The binder covers a patch of helix and loop on an RxLR effector protein from Phytophthora. One helix presents both acidic and nonpolar side chains, and the loops around it offer backbone groups for hydrogen bonding.

The target sequence is: MQPAFRRNVNTQDIRATPPNPSTHQASTAVLSKRPKDLFELWHEYQIGCGDLKAAKDFTAIERGANKFACSRRKVFWDVVASLVRSGFTSDAAIDKVYSVYGRQLSVSSILVALRADRKNGGHPRLRV

The starting binder is a nanobody: QVQLVESGGGLVQPGGSLRLSCAASGISIRYSVMGWYRQAPGKQRELVARSGFRGITIYADSVKGRFTISRDNDKSTVYLQMNSLKPEDTAVYYCNIRYLSSGGFSVKVSWGQGTQVTVSS

Modelled complex:
Amino acid sequence: MQPAFRRNVNTQDIRATPPNPSTHQASTAVLSKRPKDLFELWHEYQIGCGDLKAAKDFTAIERGANKFACSRRKVFWDVVASLVRSGFTSDAAIDKVYSVYGRQLSVSSILVALRADRKNGGHPRLRV
Amino acid sequence: QVQLVESGGGLVQPGGSLRLSCAASGISIRYSVMGWYRQAPGKQRELVARSGFRGITIYADSVKGRFTISRDNDKSTVYLQMNSLKPEDTAVYYCNIRYLSSGGFSVKVSWGQGTQVTVSS
């Protein structure tokens, strides 16, 4: 059962104020800044983070408003999804990406490396 | 099977404080979205506070400045510190968690059973 912020409900869903809409804390279609690790990237994509909407649920307009950030992260989302489709759990897929590029690299450095490798068909250890 | 157990509710006088806890089992909460909701008699359940990872939090307007949500990933627990309580805060408080299934593709939501908070003279 998930009544939550689902529309409010007219009847004082959020606040002891007359109606409910804006206090419903609608999800915001923006990507978080500077994720700390690849697990945050994947979880934010799938389930969001706080008030930030899951990027997998962005509409075309929302993706356009976040075009460059979505484009940079898509290489990672696609690699994890491909590995999971071939039989990995998402945690194991993310660990495999880390094993290829090194856990010492920042998220942005790993994204750059993934994009560079995609130009050559993807890193051999990440291909399925 | 993710289970959530709330605790810390009770009867308190106006102006008092309570701290609610919600302990999760069966999952790490590190990358989950957790929240507190409340439902007063005759009213719909409403969001009180939500916590994502890295301190991304949201509060309902009626509790801002008085309530603080926090989490302890090592204990798989989320907290709601409630200060300056008012009779209008009387409700059953519920914890929920939104998380990924073990395969990493299904979003799941689980709710706790609720804990009563009563603010009364």
């Amino acid at each position: 059962m998930q009544p939550a912020f689902r529309r409010n409900v007219n009847t004082q869903d959020i606040r002891a104020t007359p109606p409910n809409p804006s206090t419903h804390q609608a999800s915001t279609a923006v990507l978080s800044k500077r994720p700390k690790d690849l697990f945050e990237l994947w979880h934010e994509y799938q389930i969001g983070c706080g008030d930030l909407k899951a990027a997998k649920d962005f509409t075309a307009i929302e993706r356009g408003a976040n075009k460059f950030a979505c484009s940079r992260r898509k290489v990672f989302w696609d690699v994890v999804a491909s590995l999971v489709r071939s039989g990995f759990t998402s945690d194991a897929a993310i660990d495999k990406v880390y094993s290829v590029y090194g856990r010492q690299l920042s998220v942005s450095s790993i994204l750059v490396a993934l994009r560079a490798d995609r130009k050559n068909g993807g890193h051999p250890r990440l291909r399925v | 099977q993710v289970q959530l157990v709330e605790s810390g509710g009770g009867l308190v006088q106006p102006g008092g404080s309570l701290r609610l806890s919600c302990a999760a089992s069966g999952i790490s909460i590190r990358y989950s979205v957790m929240g507190w909701y409340r439902q007063a008699p005759g009213k719909q359940r409403e969001l009180v506070a939500r916590s994502g990872f890295r301190g991304i939090t949201i509060y309902a307007d009626s509790v801002k400045g008085r309530f603080t949500i926090s989490r302890d990933n090592d204990k798989s627990t989320v907290y709601l510190q409630m200060n300056s309580l008012k009779p209008e805060d009387t409700a059953v408080y519920y914890c929920n968690i939104r998380y990924l299934s073990s395969g990493g593709f299904s979003v799941k939501v689980s709710w706790g059973q609720g804990t009563q908070v009563t603010v009364s003279s």

Numbering is sequential along each chain, not by an antibody scheme. All structures here are computed, and every statement about binding is a prediction drawn from a modeled interface, not a measurement. Each trial makes one substitution in the running best, initially the starting nanobody, and only improvements are carried forward.

Trial 1 makes F53L in the binding loop CDR2, where phenylalanine rests against target E40, E44 and C49. Versus the running best, F53L is predicted to bind far worse. The variant cannot be placed reliably on the target, so its contacts are unknown. The broad, flat ring probably provides a fit that branched leucine cannot.

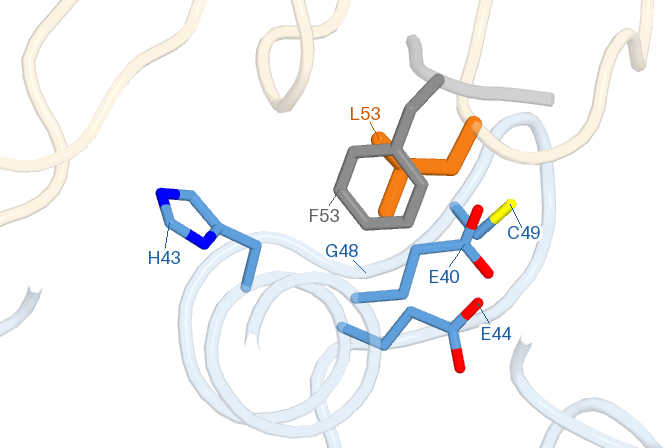
F53L with target E40, H43, E44, G48 and C49; the old side chain is gray, the new one orange and target residues blue. In every panel, a dashed line is a polar contact in that particular model; a bond that most other predictions lack is treated as absent in the text.

Trial 2 changes the binder by Y59S, at a CDR2 tyrosine with no lasting target contact. No net effect on binding is predicted. The binder shifts, but serine also stays out of contact, which likely explains the tolerance.

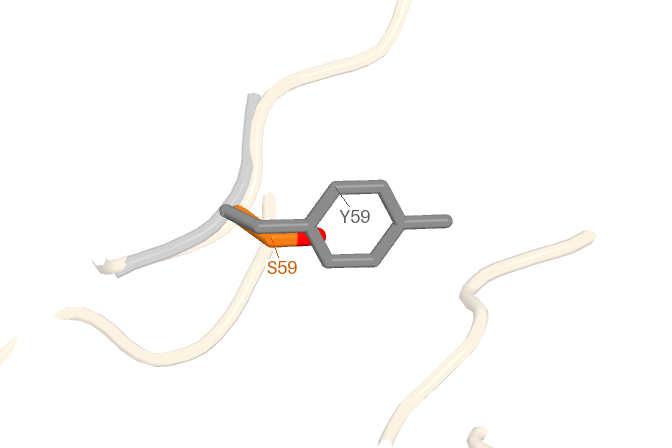
Y59S, with the old binder overlaid on the new pose and no target residue near enough to draw.

Trial 3 makes Y31W in CDR1. The tyrosine hydrogen bonds to target D37 and lies against D37, F39, E40 and H43. The variant is predicted to perform worse than the running best. No dependable binding arrangement emerges; tryptophan is bulkier and lacks the hydroxyl, and either difference could matter.

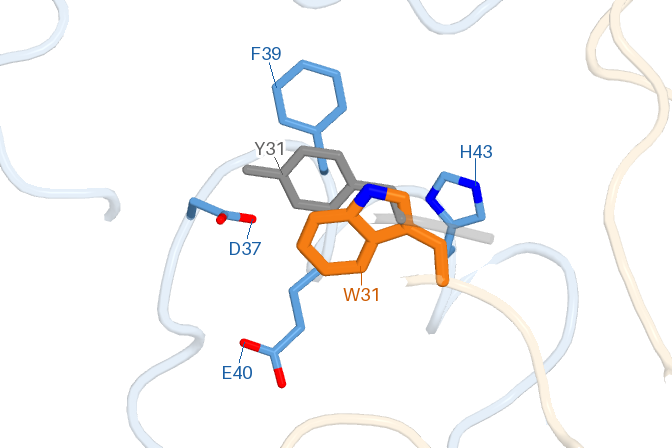
Y31W with target D37, F39, E40 and H43.

Trial 4 makes G103A in CDR3, where glycine grazes target V84, T89 and S90. The substitution is computed to be neutral for binding. Alanine brushes the same residues plus F88, apparently too lightly to matter. The binder shifts and its R98 loses a hydrogen bond to the target I47 backbone, without evident net cost.

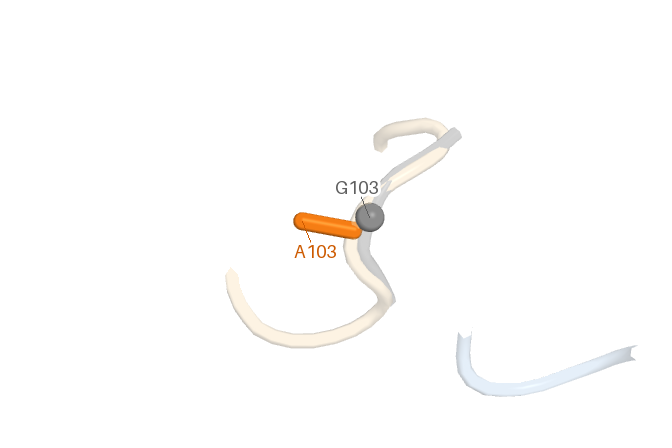
G103A, with the old binder overlaid on the new pose and no target residue near enough to draw.

Trial 5 makes F105N in CDR3, replacing a ring that contacts target W42, A81 and V84. Against the running best, the variant wins on predicted affinity, and F105N is carried forward. Asparagine only skims V84, the binder moves, and its G104 backbone loses a hydrogen bond to target W42. These contacts do not explain the gain.

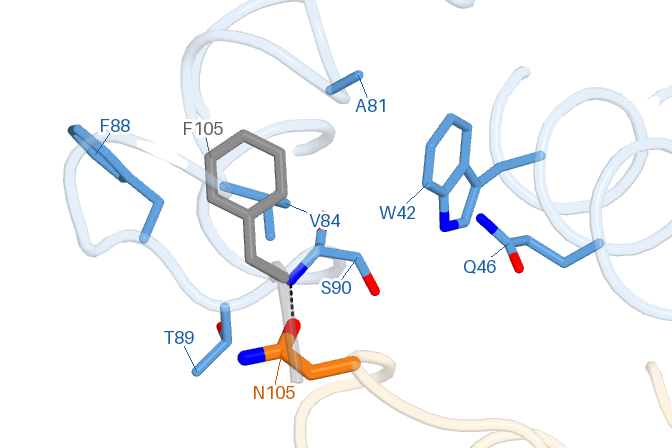
F105N with target residues including W42, A81, V84 and S90.

Trial 6 makes R30Q, at a CDR1 arginine without a consistent partner on the target. Versus the running best, R30Q is expected to bind about equally well. The pose changes, yet glutamine finds no partner either, suggesting that this charge contributes little.

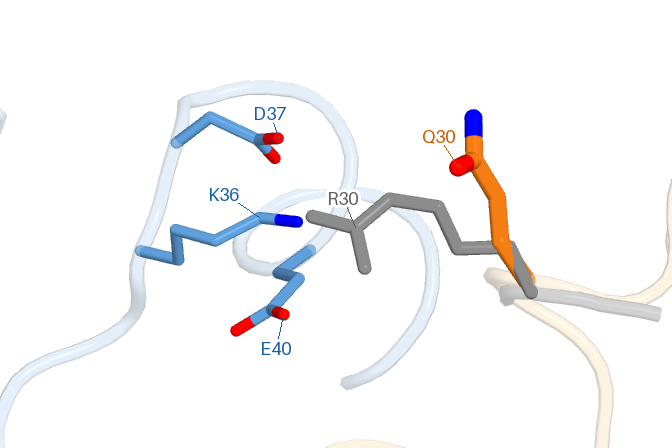
R30Q with target K36, D37 and E40.

Trial 7 changes the binder by Y31N, removing the tyrosine that bonds to target D37 and touches F39, E40 and H43. What follows for predicted binding is severe impairment. The binder has no trustworthy placement. Asparagine can form hydrogen bonds, but is probably too short to stand in for the ring and its hydroxyl.

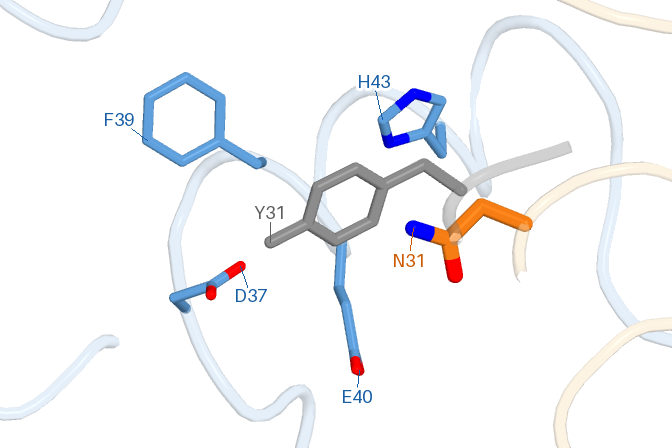
Y31N with target D37, F39, E40 and H43.

Trial 8 makes G103D. In the running best, this glycine shares a backbone-to-backbone hydrogen bond with target S90. The modeled variant performs on par with the running best. Aspartate keeps that bond, and in the shifted pose binder G104 regains its bond to target W42. A contact made through the backbone plausibly explains why both alanine and aspartate are tolerated.

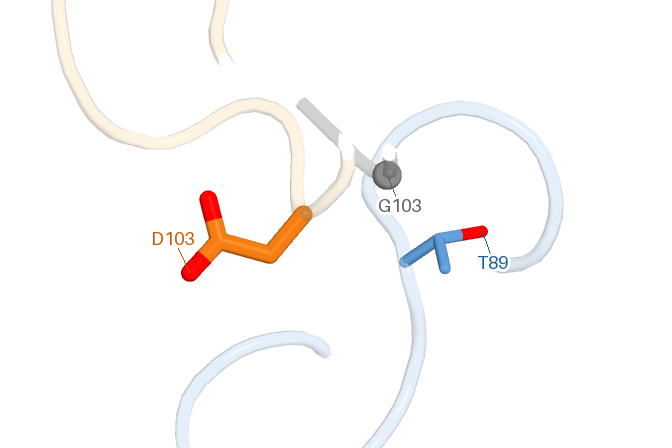
G103D with target T89, the old binder overlaid on the new pose.

Trial 9 makes Y99V in CDR3, where tyrosine has only a glancing contact with target I47. The substitution is predicted to be neutral for binding. Valine touches I47 just as lightly, so the ring seems dispensable. The binder shifts, and its G104 again bonds to target W42.

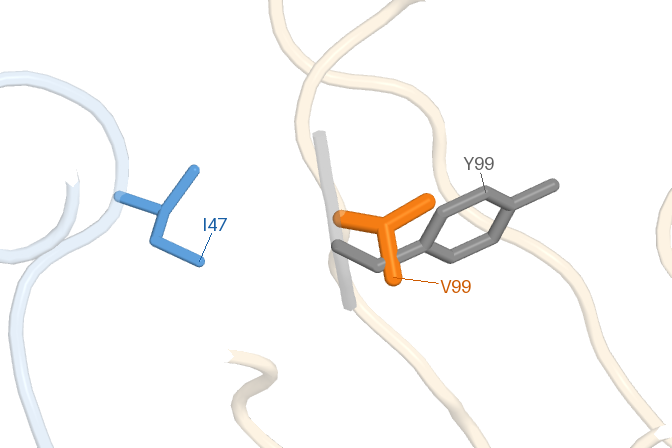
Y99V with target I47.

Trial 10 makes I56Y in CDR2, where isoleucine sits against target C49 and L52. The variant beats the running best on predicted affinity, and I56Y joins F105N. In an adjusted pose, tyrosine keeps both contacts, reaches target S32 and hydrogen bonds to the backbone of K33. The likely advantage is a longer side chain that preserves nonpolar packing while bringing a polar tip to another loop.

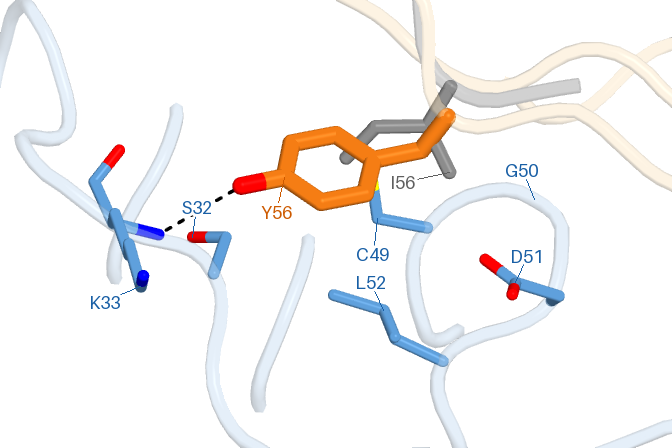
I56Y with target residues including S32, K33, C49 and L52.

Trial 11 tries Y31W in this updated binder, whose tyrosine still engages target D37, F39, E40 and H43. Versus the running best, Y31W is predicted to bind worse. This time a pose is available: tryptophan keeps the other partners but loses D37 entirely. Binder V33 also leaves target I47, and binder G104 loses a backbone hydrogen bond to target S90. The larger ring seems both to miss the aspartate and to displace the binder.

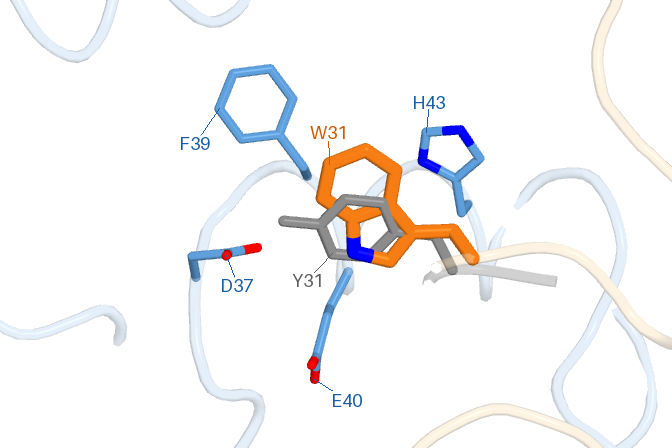
Y31W with target D37, F39, E40 and H43.

Trial 12 changes the binder by Y31F, deleting just the hydroxyl from the tyrosine bonded to target D37. The computed consequence is impaired binding. Phenylalanine retains target F39, E40 and H43 but not D37, and as the binder shifts, its R98 and G104 lose hold of target I47 and S90, respectively. Together with tryptophan and asparagine, this suggests that the site needs a hydroxyl held at the end of a ring.

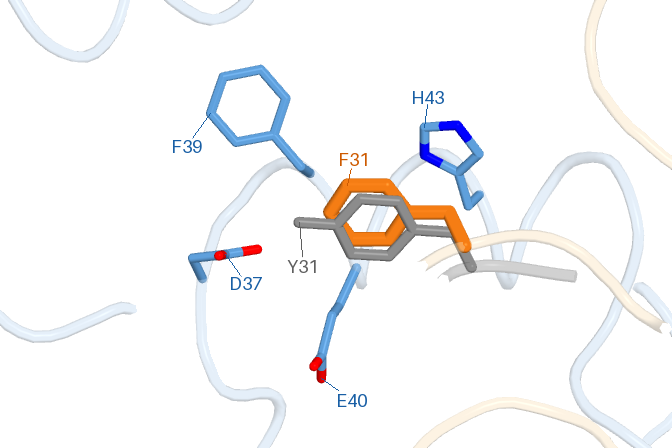
Y31F with target D37, F39, E40 and H43.

Trial 13 makes N105F, restoring the starting residue. By now the asparagine rests on target V84 and hydrogen bonds to the S90 backbone. The variant is predicted to perform worse than the running best. Phenylalanine recovers target W42, A81 and V84, while binder G104 switches its hydrogen bond from target S90 to W42. The comparison now favors asparagine in both directions, perhaps because it lets CDR3 settle against S90.

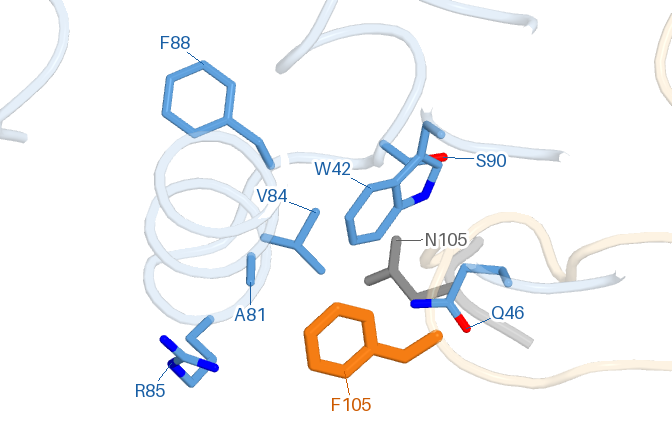
N105F with target residues including W42, A81, V84 and S90.

Trial 14 makes Y59L, where tyrosine still has no persistent target contact. The substitution is neutral for predicted binding. Leucine, like serine, gains no contact. The pose shifts and binder R30 moves away from the similarly charged target K36, but that separation brings no evident benefit.

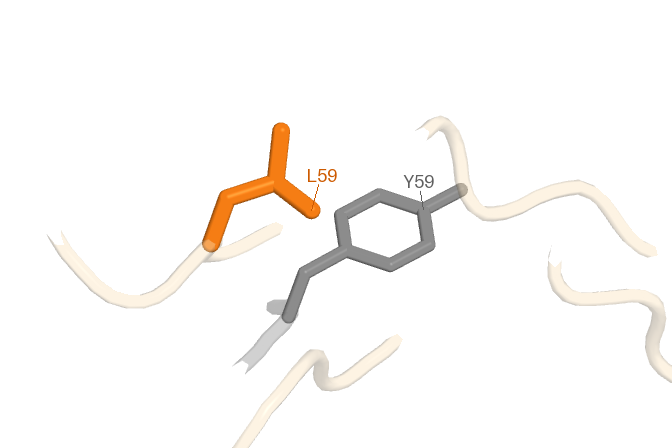
Y59L, with no target residue near enough to draw.

Trial 15 makes R50Y in CDR2, where arginine lies against target G50 and hydrogen bonds to its backbone. Against the running best, the variant loses heavily on predicted affinity. Tyrosine merely grazes target P21. Binder F53 gains target H43, but binder V33, Y56 and G104 lose their respective interactions with target I47, K33 and S90. A rigid ring probably cannot reproduce arginine's flexible reach to the backbone, and the disturbance spreads across the interface.

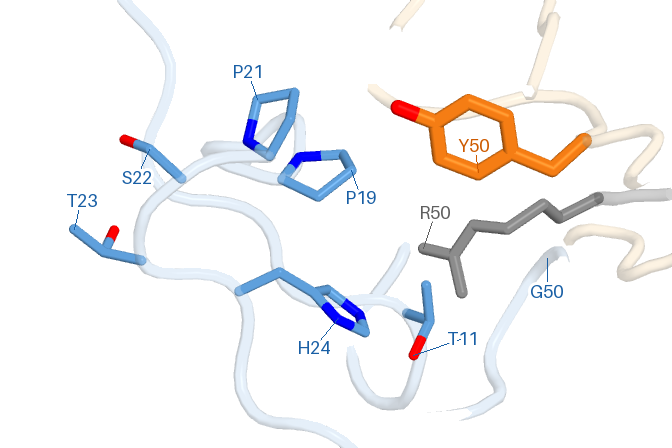
R50Y with target residues including P19, P21, T23 and G50.

Trial 16 makes I58F in CDR2, where isoleucine contacts target A26 and D51. Versus the running best, I58F is predicted to bind better, and it is kept. Phenylalanine has the same partners, but the pose adjusts: binder R50 gains a hydrogen bond to the target Q25 backbone, and binder R30 moves away from target K36. That separation did not help with Y59L, so the ring's fit or the added bond is the likelier cause.

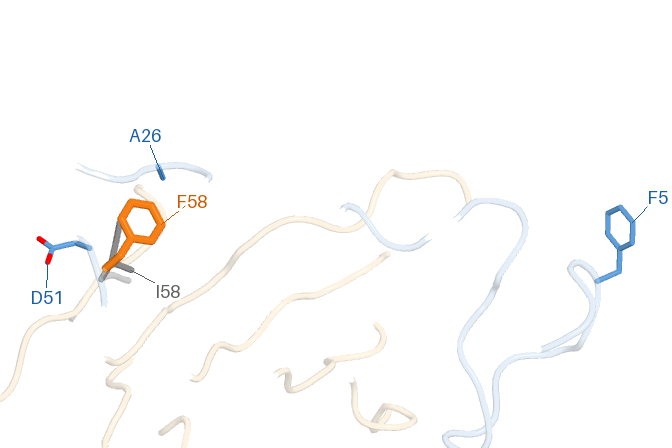
I58F with target F5, A26 and D51.

Trial 17 changes the binder by R50Q. The arginine now hydrogen bonds to target S27 and to the backbones of Q25 and G50. The expected result is weaker binding. Glutamine bonds only to the target A26 backbone. In the shifted pose, binder R98 loses target I47, while binder G104 and N105 pick up target W42 and V84. Shorter and uncharged, glutamine apparently cannot bridge the target loops as arginine does.

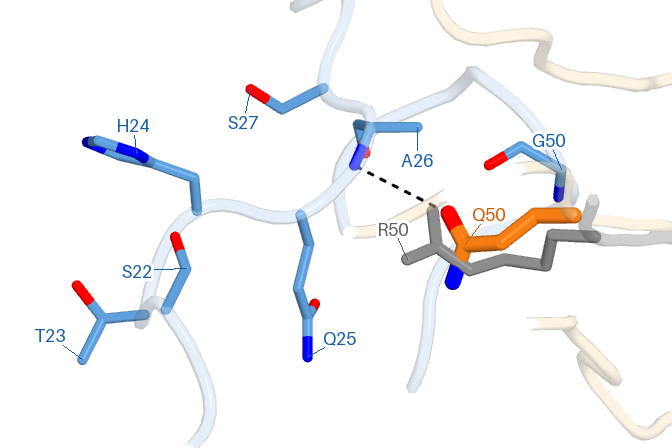
R50Q with target residues including Q25, A26, S27 and G50.

The best design overall carries I56Y, I58F and F105N. Its interface is modeled with confidence, and it is predicted to bind far better than the starting nanobody.

Its sequence is: QVQLVESGGGLVQPGGSLRLSCAASGISIRYSVMGWYRQAPGKQRELVARSGFRGYTFYADSVKGRFTISRDNDKSTVYLQMNSLKPEDTAVYYCNIRYLSSGGNSVKVSWGQGTQVTVSS

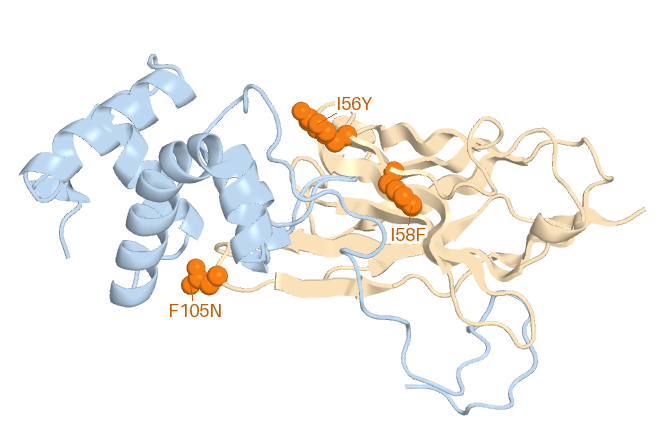
The final complex, with the target pale blue, the binder pale orange and the side chains from I56Y, I58F and F105N as orange spheres.

Against the target helix, the predictions favor a binder with tyrosine at 31, whose hydroxyl reaches target D37, and phenylalanine at 53, resting on target E40 and C49. For the target loops, they favor arginine at 50 to link Q25, S27 and G50, tyrosine at 56 to combine packing with a bond to K33, phenylalanine at 58 over A26 and D51, and small, polar asparagine at 105 beside S90. Binder R54 forms a salt bridge with target E40, and binder V33, R98, L100 and V107 gather around target I47, though no trial tests these positions.

Binder positions 30, 59, 99 and 103 tolerate the substitutions tried, without predicted gain. The predictions argue against losing the tyrosine at 31, even for another aromatic residue, exchanging arginine at 50 for tyrosine or glutamine, putting leucine at 53, or restoring phenylalanine at 105, however attractive its nonpolar contacts look.